Scientist: A tryptophan on a strand, with aspartates nearby, marks this site on a haloacid dehalogenase family hydrolase from Lactobacillaceae. The binder is a nanobody, and both chains are numbered sequentially, with no antibody scheme.

The target sequence is: MDLTFDCYGTLLDTRAIRNWFLKISQQNNLDGQAAWHQFESWEDRLMYGEPTLPYLVLLKRNLAYIDMTLKTGTLFSDQLSQLIAAYQALEPWPEVVTTLRQLRLAGNWVILMSNSTPELMTAHLKSLGHQVDQVILPEQTGCYKPEIKFFKYAAQQVSHDHIHVAMGYWWDVIPCRKMGWPVVWINRNGLTAFADNQPTATLPNLTGLPKFIQQFSESN

The starting nanobody is: DVQLVESGGGLVQPGGSLRLSCAYSGSTSDIRSIDWYRQAPGKERELVAGIYRIVGLPADSTNYADSVKGRFTISRDSAKNTVYLQMNSLKPEDTAVYYCNAEVRRNRRASNYWGQGTQVTVSS

Structure prediction before any mutation:
Amino acid sequence: MDLTFDCYGTLLDTRAIRNWFLKISQQNNLDGQAAWHQFESWEDRLMYGEPTLPYLVLLKRNLAYIDMTLKTGTLFSDQLSQLIAAYQALEPWPEVVTTLRQLRLAGNWVILMSNSTPELMTAHLKSLGHQVDQVILPEQTGCYKPEIKFFKYAAQQVSHDHIHVAMGYWWDVIPCRKMGWPVVWINRNGLTAFADNQPTATLPNLTGLPKFIQQFSESN
Amino acid sequence: DVQLVESGGGLVQPGGSLRLSCAYSGSTSDIRSIDWYRQAPGKERELVAGIYRIVGLPADSTNYADSVKGRFTISRDSAKNTVYLQMNSLKPEDTAVYYCNAEVRRNRRASNYWGQGTQVTVSS
């Protein structure tokens, strides 16, 4: 079966990026959460603006907007290479590599559908124990998730009977519902899905995923 | 299917260098990865380095065992259908038979093809 995965938050523990911003803020006597909240806000504004930016360009501009908004001169802008290194050092959640390996040994094709970029993806694939067969990125689709064009491009790449796996509710579950795709929601944060947009299944992490895939394949 | 031929092994002094070649041929379009393994006498075969192509990325990805990181470099020349292992700063513990392996994925199933191996001996 073809299995499409969200990467950031789902497979890679992105709390390290938040902690990176908190550390710099603390070291410079800034509000502990302010830079992180600005980073999240500017990422969305830059990601869905015109023209569509490559992710590393987006990161560079995000840091510049943080400095402008917080009046920090070039504090964050001067640290682009350190932020890139922090992305490159992202680690998987403890169960991820073992689970991806089990899925591949069972004959599944592991595909990333990620809002990342090729330049970061080399390091991410290494962190994922080289358990990924294919990536689908904005450089191919021309847009970022949750835009439906991303999912329509991915639909041309996957078998009819595929499953999507993601922690992202707005970025992944909602568009999967629009596409009529089976989606397993990796609900690491204990959130409640909207009543009118339920995932196919909900798991707290990837540990139960191989059993779910086996049972789903046998029933369908 | 896929055939692999290793070459470039030999005897070298500690601190020396060798470059291994893995020439691959046959039905090569579905090759996911080419990996170098080694097996010393009385030991299990172990992964040394791998180079693989991920669908959707423009460049090859690489992986190294911790024991060789910084000393060995894997590379691919697609025009020659050859993968190289550049081995620098060789140590006696690098003495082994070196094998290349191709993983091919067809119908979402993996098949592995092995070369016959090439001997590397690090000794004064």
């Amino acid at each position: 079966m073809d299995l499409t995965f969200d990467c950031y938050g789902t497979l890679l523990d992105t709390r390290a990026i938040r902690n990176w911003f908190l550390k710099i803020s603390q070291q410079n006597n800034l509000d502990g959460q302010a830079a992180w909240h600005q980073f999240e806000s500017w990422e969305d504004r830059l990601m869905y603006g015109e023209p569509t930016l490559p992710y590393l360009v987006l990161l560079k501009r995000n840091l510049a907007y943080i400095d402008m908004t917080l009046k920090t001169g070039t504090l964050f802008s001067d640290q682009l290479s350190q932020l890139i290194a922090a992305y490159q050092a992202l680690e998987p959640w403890p169960e991820v590599v073992t689970t991806l390996r089990q899925l591949r040994l069972a004959g599944n094709w592991v595909i990333l559908m990620s809002n990342s970029t090729p330049e970061l993806m080399t390091a991410h694939l290494k962190s994922l124990g080289h358990q990924v067969d294919q990536v689908i990125l904005p450089e191919q689709t021309g847009c970022y998730k949750p835009e439906i064009k991303f999912f329509k491009y991915a639909a041309q790449q996957v078998s009819h009977d595929h499953i999507h796996v993601a922690m992202g509710y707005w970025w992944d579950v909602i568009p999967c519902r629009k596409m009529g795709w089976p989606v397993v929601w990796i609900n690491r944060n204990g959130l409640t899905a909207f009543a009118d947009n339920q995932p196919t299944a909900t798991l707290p992490n990837l540990t139960g995923l191989p059993k779910f895939i086996q049972q789903f394949s046998e029933s369908n | 299917d896929v055939q692999l031929v290793e070459s470039g092994g030999g005897l070298v002094q500690p601190g020396g260098s060798l470059r291994l070649s893995c020439a691959y041929s046959g039905s090569t379009s579905d090759i996911r990865s080419i990996d170098w393994y080694r097996q010393a006498p009385g030991k299990e075969r172990e992964l040394v380095a791998g180079i693989y192509r991920i669908v959707g990325l423009p460049a090859d990805s690489t992986n190294y065992a911790d024991s060789v990181k910084g000393r060995f470099t894997i590379s691919r020349d697609s025009a020659k259908n050859t993968v190289y292992l550049q081995m620098n700063s060789l140590k006696p513990e690098d003495t082994a038979v070196y094998y290349c392996n191709a993983e091919v994925r067809r119908n979402r199933r993996a098949s592995n093809y092995w070369g016959q191996g090439t001997q590397v001996t690090v000794s004064s």

Colleague: Every structure here, and every gain, loss or lack of change, is computed rather than measured. Each mutant is built on the best design so far, the baseline, and compared with it.

Scientist: In CDR3, binder Arg105 lies against the target's Trp109, forms a salt bridge with Asp133 and hydrogen-bonds to the Asn108 backbone. It also sits near the target's like-charged Arg104. What does p.Arg105Val do?

Colleague: It is predicted to be neutral, so the baseline stays. Valine keeps the Trp109 contact but gives up the polar ones. Elsewhere, binder Arg108 gains a hydrogen bond to the backbone of target Gln157, while binder Val55 loses its backbone bond to Asp133 and binder Glu103 its salt bridge to Arg104. Relief from charge repulsion may offset these losses.

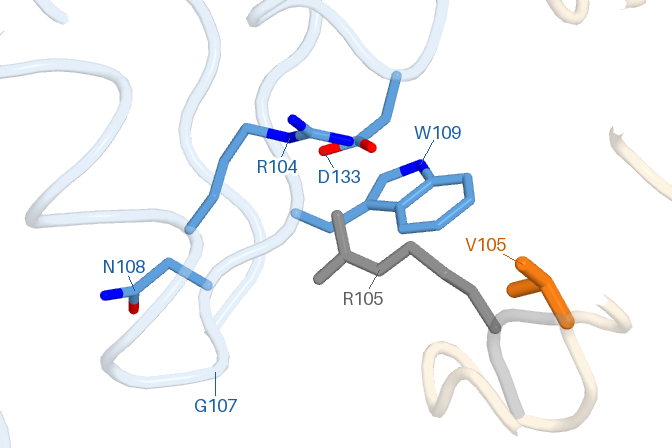
The p.Arg105Val replacement, with the old side chain gray, the new one orange, and target Arg104, Asn108, Trp109 and Asp133 blue. Here and below, any dashes link polar atoms that lie close in one sampled model; the discussion ignores those that don't recur across predictions.

Scientist: What about p.Arg105Tyr, which puts a ring where the arginine meets target Trp109 and Asp133?

Colleague: Predicted affinity falls sharply, and the nanobody has no reliable placement from which to read contacts. Since valine is tolerated, losing the salt bridge is unlikely to be the whole cause. Perhaps the long, rigid tyrosine cannot fit where a flexible arginine can.

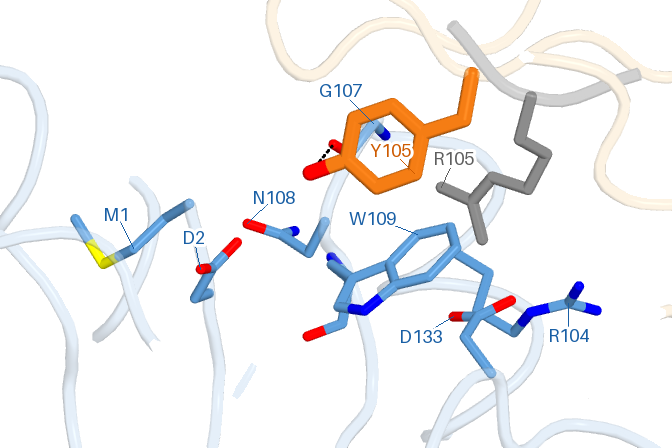
The p.Arg105Tyr replacement beside target Arg104, Asn108, Trp109 and Asp133.

Scientist: Binder Gly56, in CDR2, only grazes target Val135 and Gln140. How does p.Gly56Thr/p.Arg105Phe fare, changing it along with that same arginine?

Colleague: The pair is predicted to be strongly damaging, and its binding geometry is uncertain. Phenylalanine may share tyrosine's difficulty, or threonine may restrict a loop that relies on glycine's flexibility.

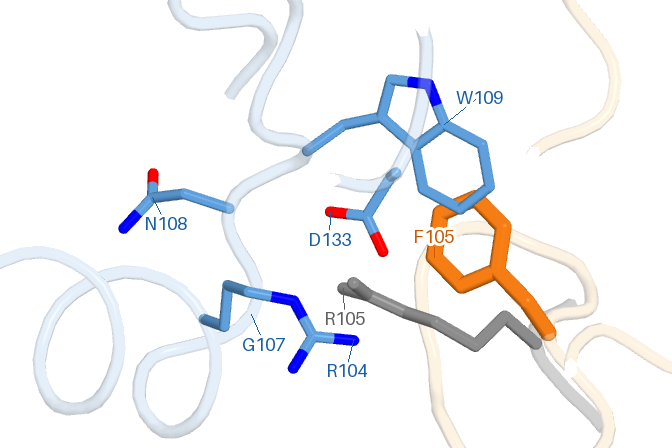
The p.Arg105Phe replacement, overlaid on the baseline pose, with target Arg104, Trp109 and Asp133.

Scientist: And p.Gly56Tyr/p.Arg105Met, at the same positions?

Colleague: This mutant is predicted to destabilize the complex greatly, leaving no trustworthy view of the interface. Methionine is flexible, so ring rigidity at binder position 105 cannot be the explanation. Suspicion falls on replacing the glycine, although neither change is seen alone.

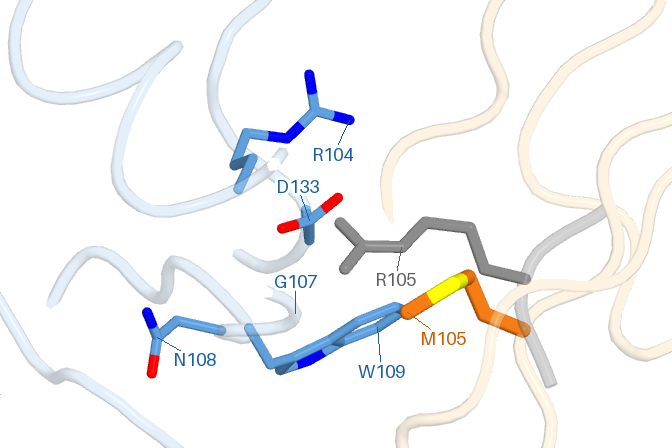
The p.Arg105Met replacement among target Arg104, Asn108, Trp109 and Asp133.

Scientist: Binder Arg108, also in CDR3, forms a salt bridge with target Asp2 and rests on Met1, Gly107 and Trp109. What happens with p.Arg105Glu/p.Arg108Lys?

Colleague: It is predicted to be deleterious, and the new contacts cannot be assigned with confidence. Glutamate would bring a negative charge close to target Asp133, while lysine keeps arginine's charge but lacks its flat packing surface. Either could contribute.

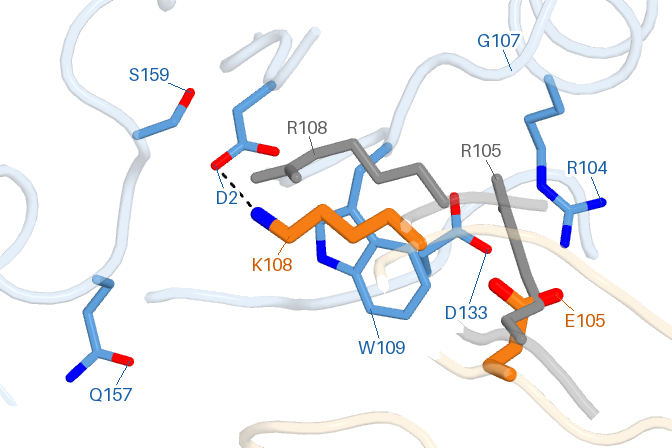
The p.Arg105Glu/p.Arg108Lys replacements with target Asp2, Arg104, Trp109 and Asp133.

Scientist: In CDR2, binder Leu57 sits on target Pro118, Met121 and Val135. In CDR3, binder Arg109 just brushes target Leu105, Ala106 and Gly107. What of p.Leu57Ile/p.Arg109Gln?

Colleague: Predicted affinity falls, and no dependable arrangement emerges. Isoleucine branches closer to the backbone and may fit that hydrophobic patch less well, but the loss of the arginine could matter too.

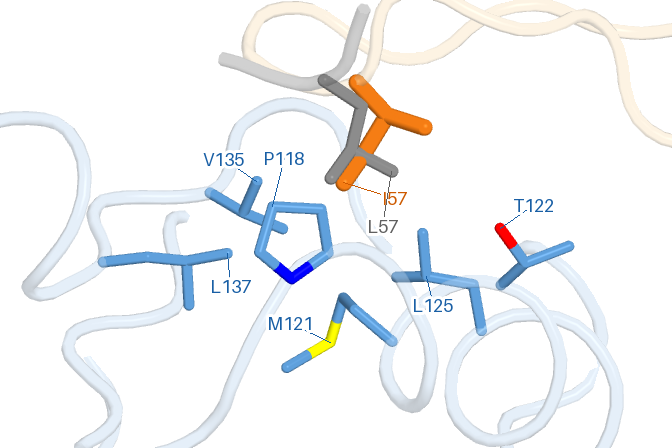
The p.Leu57Ile replacement facing target Pro118, Met121, Leu125 and Val135.

Scientist: Over in CDR1, binder Arg32 makes only glancing contact with target Asp133. What does p.Arg32His do?

Colleague: It is predicted to be beneficial, and this mutant becomes the baseline. His32 lies at the fringe of target Arg104, His130, Val132 and Asp133. Such light contacts do not explain the gain, though removing a positive charge near Arg104 might help.

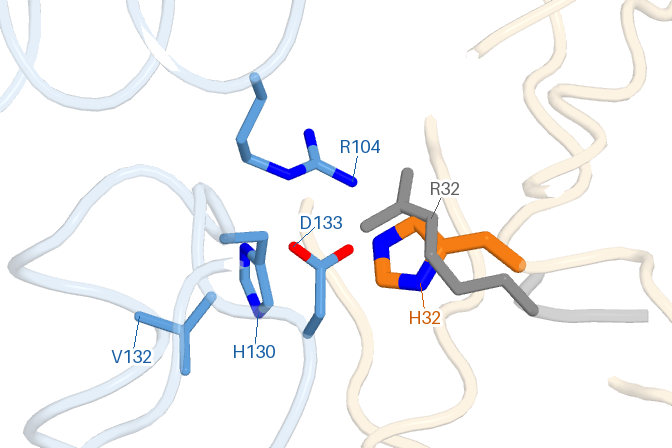
The p.Arg32His replacement near target Arg104, His130, Val132 and Asp133.

Scientist: With His32 in place, binder Ile54 in CDR2 nestles against target Leu125 and Gln134, and binder Arg108 still pairs with Asp2 and touches Trp109. How about p.Ile54Leu/p.Arg108Phe?

Colleague: That is predicted to be severely damaging, with no convincing bound position. Phenylalanine can offer target Asp2 neither a salt bridge nor a hydrogen bond, and leucine changes the shape of the CDR2 contact. Their effects cannot be separated here.

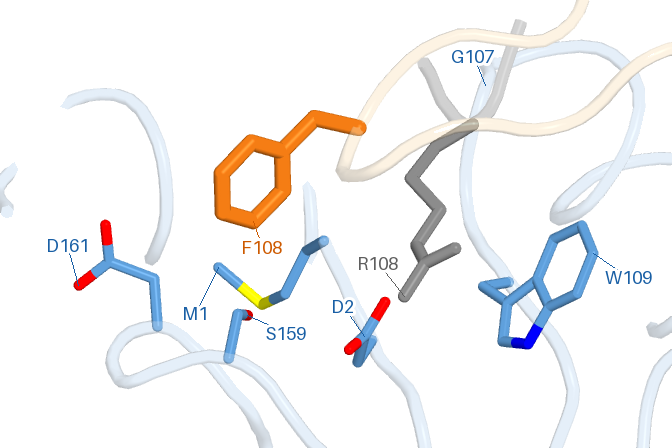
The p.Arg108Phe replacement beside target Met1, Asp2, Gly107 and Trp109.

Scientist: Suppose only the isoleucine on target Leu125 and Gln134 changes, as in p.Ile54Arg?

Colleague: There is a large drop in predicted affinity. The modelled placement is unreliable, but a long, charged side chain is plausibly a poor match for the nonpolar surface around Leu125.

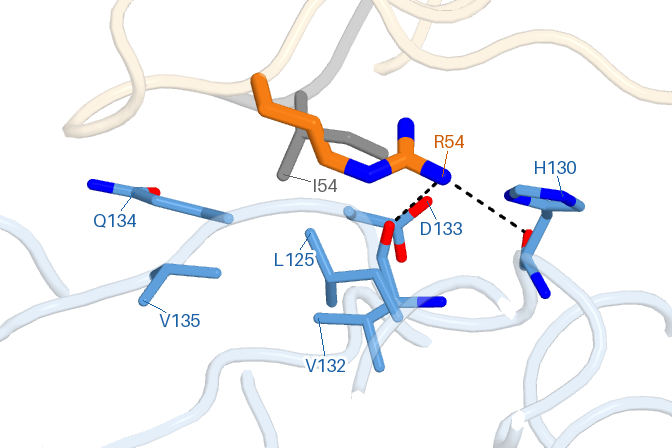
The p.Ile54Arg replacement with target Leu125, Val132, Gln134 and Val135.

Scientist: Then take p.Ile54Gly/p.Leu57Gln, which changes that isoleucine and the leucine on target Pro118, Met121 and Val135.

Colleague: Together they are predicted to destabilize the complex markedly, and the interface is left undefined. Glycine removes one hydrophobic side chain and glutamine makes the other polar, which probably leaves CDR2 little to bury against the target.

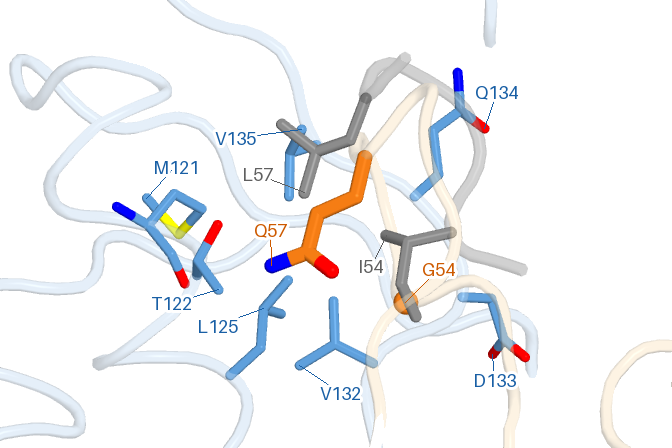
The p.Ile54Gly/p.Leu57Gln replacements, overlaid on the baseline pose, with target Met121, Leu125, Gln134 and Val135.

Scientist: Binder Glu103, in CDR3, forms a salt bridge with target Arg104. What is the prediction for p.Glu103Asp?

Colleague: It is predicted to be deleterious. Aspartate keeps the salt bridge, so the contacts do not account for the loss. Its shorter reach may make the pairing more strained.

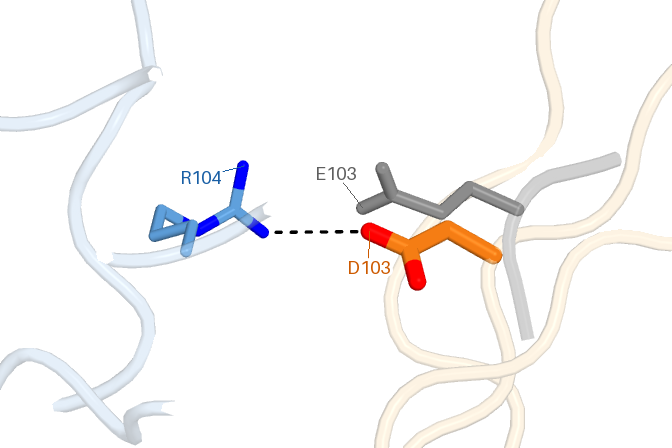
The p.Glu103Asp replacement opposite target Arg104.

Scientist: Binder Ala110, in CDR3, has no consistent partner, while binder Leu57 still covers target Pro118, Met121 and Val135. How does p.Leu57Phe/p.Ala110Ile fare?

Colleague: The pair is predicted to be advantageous, and both replacements join His32 in the baseline. Phe57 keeps leucine's partners and adds target Thr122 and Leu125, while Ile110 reaches target Arg104 and Leu105. Binder His32 also gains a hydrogen bond to the backbone of target His130, and binder Glu103 a salt bridge to target Arg101. The larger hydrophobic side chains probably fill space against the target's helices, though neither can be credited alone.

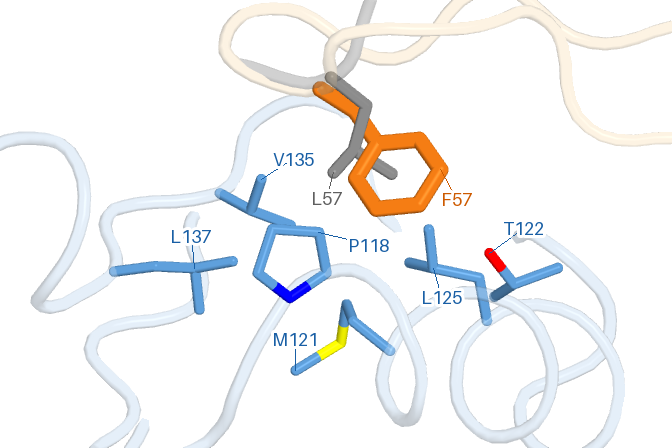
The p.Leu57Phe replacement against target Pro118, Met121, Thr122, Leu125 and Val135.

Scientist: In this baseline, binder Arg105 still meets target Asn108, Trp109 and Asp133, close to Arg104. Binder Arg108 pairs with target Asp2 and lies on Gly107. What about p.Arg105His/p.Arg108Tyr?

Colleague: Predicted affinity rises substantially, and both are carried into the baseline. His105 hydrogen-bonds to target Asp133 and the Asn108 backbone, and fits against Arg104, Trp109 and Asp133. Tyr108 spreads across target Met1, Asp2, Gly107, Asn108 and Trp109, with a hydrogen bond to Asp2. Binder Val55 now touches Trp109 as well.

Histidine is smaller than tyrosine and mostly uncharged, so it may keep arginine's polar partners without crowding the site or repelling Arg104. At binder position 108, tyrosine offers both a broad face and a hydroxyl. Hydrogen bonds thus replace the salt bridges to the aspartates, but the gain belongs to the pair.

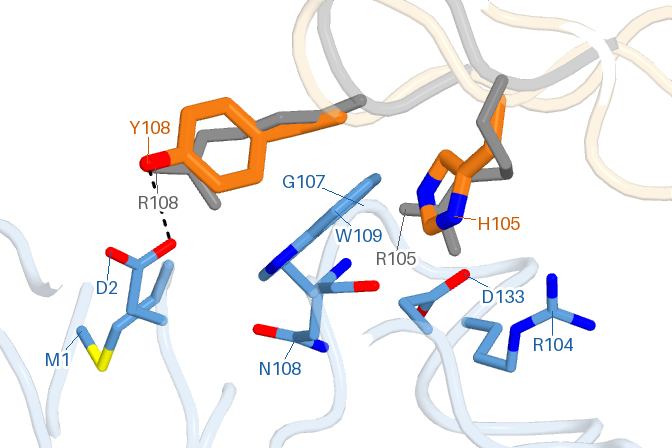
The p.Arg105His/p.Arg108Tyr replacements among target Asp2, Arg104, Asn108, Trp109 and Asp133.

Scientist: Binder Ile54 now contacts target Leu125, Val132, Gln134 and Val135. What does p.Ile54Lys do?

Colleague: It is predicted to be highly deleterious, and the nanobody cannot be placed with confidence. As with arginine at this position, the likely cost is pushing a charge in among nonpolar side chains.

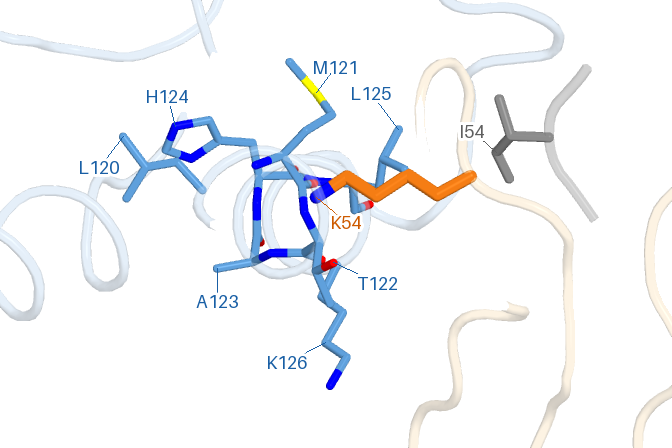
The p.Ile54Lys replacement, overlaid on the baseline pose, with target Met121, Thr122, Leu125 and Lys126.

Scientist: Binder Phe57 covers the patch around target Met121, and binder Tyr108 bonds to Asp2 beside Trp109. How about p.Phe57His/p.Tyr108Phe?

Colleague: Predicted affinity falls steeply, with no clear binding mode. Both positions stay aromatic, so rings alone seem insufficient. Histidine may be too polar for the patch, and phenylalanine lacks the hydroxyl for Asp2; either or both could be responsible.

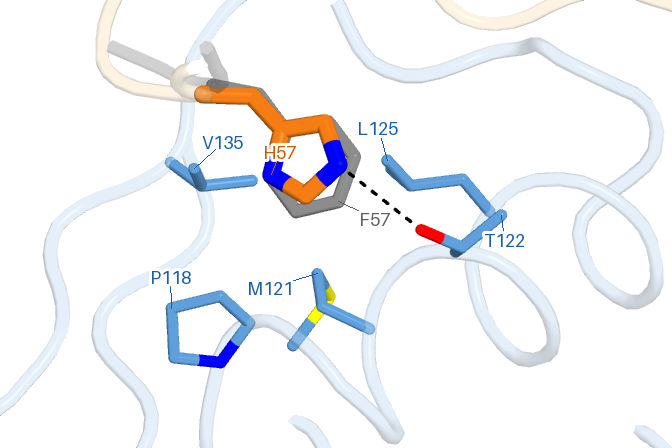
The p.Phe57His replacement facing target Pro118, Met121, Thr122, Leu125 and Val135.

Scientist: Binder Tyr52, in CDR2, leans on target His130. What happens when it changes along with the tyrosine beside target Asp2 and Trp109, in p.Tyr52His/p.Tyr108Pro?

Colleague: This mutant is predicted to be very damaging, and its contacts remain uncertain. Proline removes the broad ring and hydroxyl and may bend CDR3, while histidine may cover target His130 less well. Neither replacement is kept.

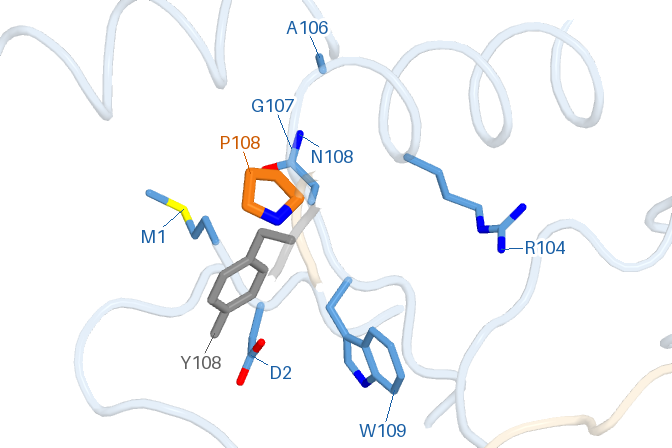
The p.Tyr108Pro replacement, overlaid on the baseline pose, with target Met1, Asp2, Gly107 and Trp109.

Scientist: Which design comes out best overall?

Colleague: The one carrying p.Arg32His/p.Leu57Phe/p.Arg105His/p.Arg108Tyr/p.Ala110Ile. It is predicted to bind far better than the starting nanobody, and its interface is modelled with confidence.

Its sequence is: DVQLVESGGGLVQPGGSLRLSCAYSGSTSDIHSIDWYRQAPGKERELVAGIYRIVGFPADSTNYADSVKGRFTISRDSAKNTVYLQMNSLKPEDTAVYYCNAEVHRNYRISNYWGQGTQVTVSS

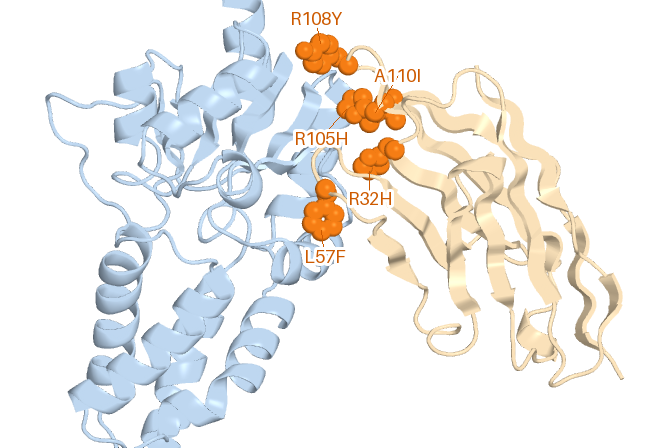
The whole final complex, with the target pale blue, the binder pale orange, and side chains that differ from the start as orange spheres.

Scientist: So what does this target want from a binder?

Colleague: In CDR2, the predictions favor hydrophobic side chains: isoleucine at 54 and phenylalanine at 57, covering the surface around target Met121, Leu125 and Val135. Between them, binder Val55 pairs its backbone with those of target Asp133 and Val135. Binder Tyr52, framework Ser61 and CDR1 His32 gather around target His130, though of these only His32 has a benefit predicted in isolation.

In CDR3, they favor side chains that both pack and hydrogen-bond around target Trp109: histidine at 105 for target Asp133, together with tyrosine at 108 for target Asp2. Glutamate is preferred to aspartate at binder position 103, facing the target's arginines, and isoleucine at 110, introduced alongside Phe57, adds contact with target Arg104 and Leu105.

The clearest things to avoid in the binder are a positive charge at 54 and tyrosine at 105. More tentatively, because the evidence comes from paired replacements, the predictions favor keeping glycine at 56, keeping polar residues out of 57, and not leaving 108 without a polar group for target Asp2.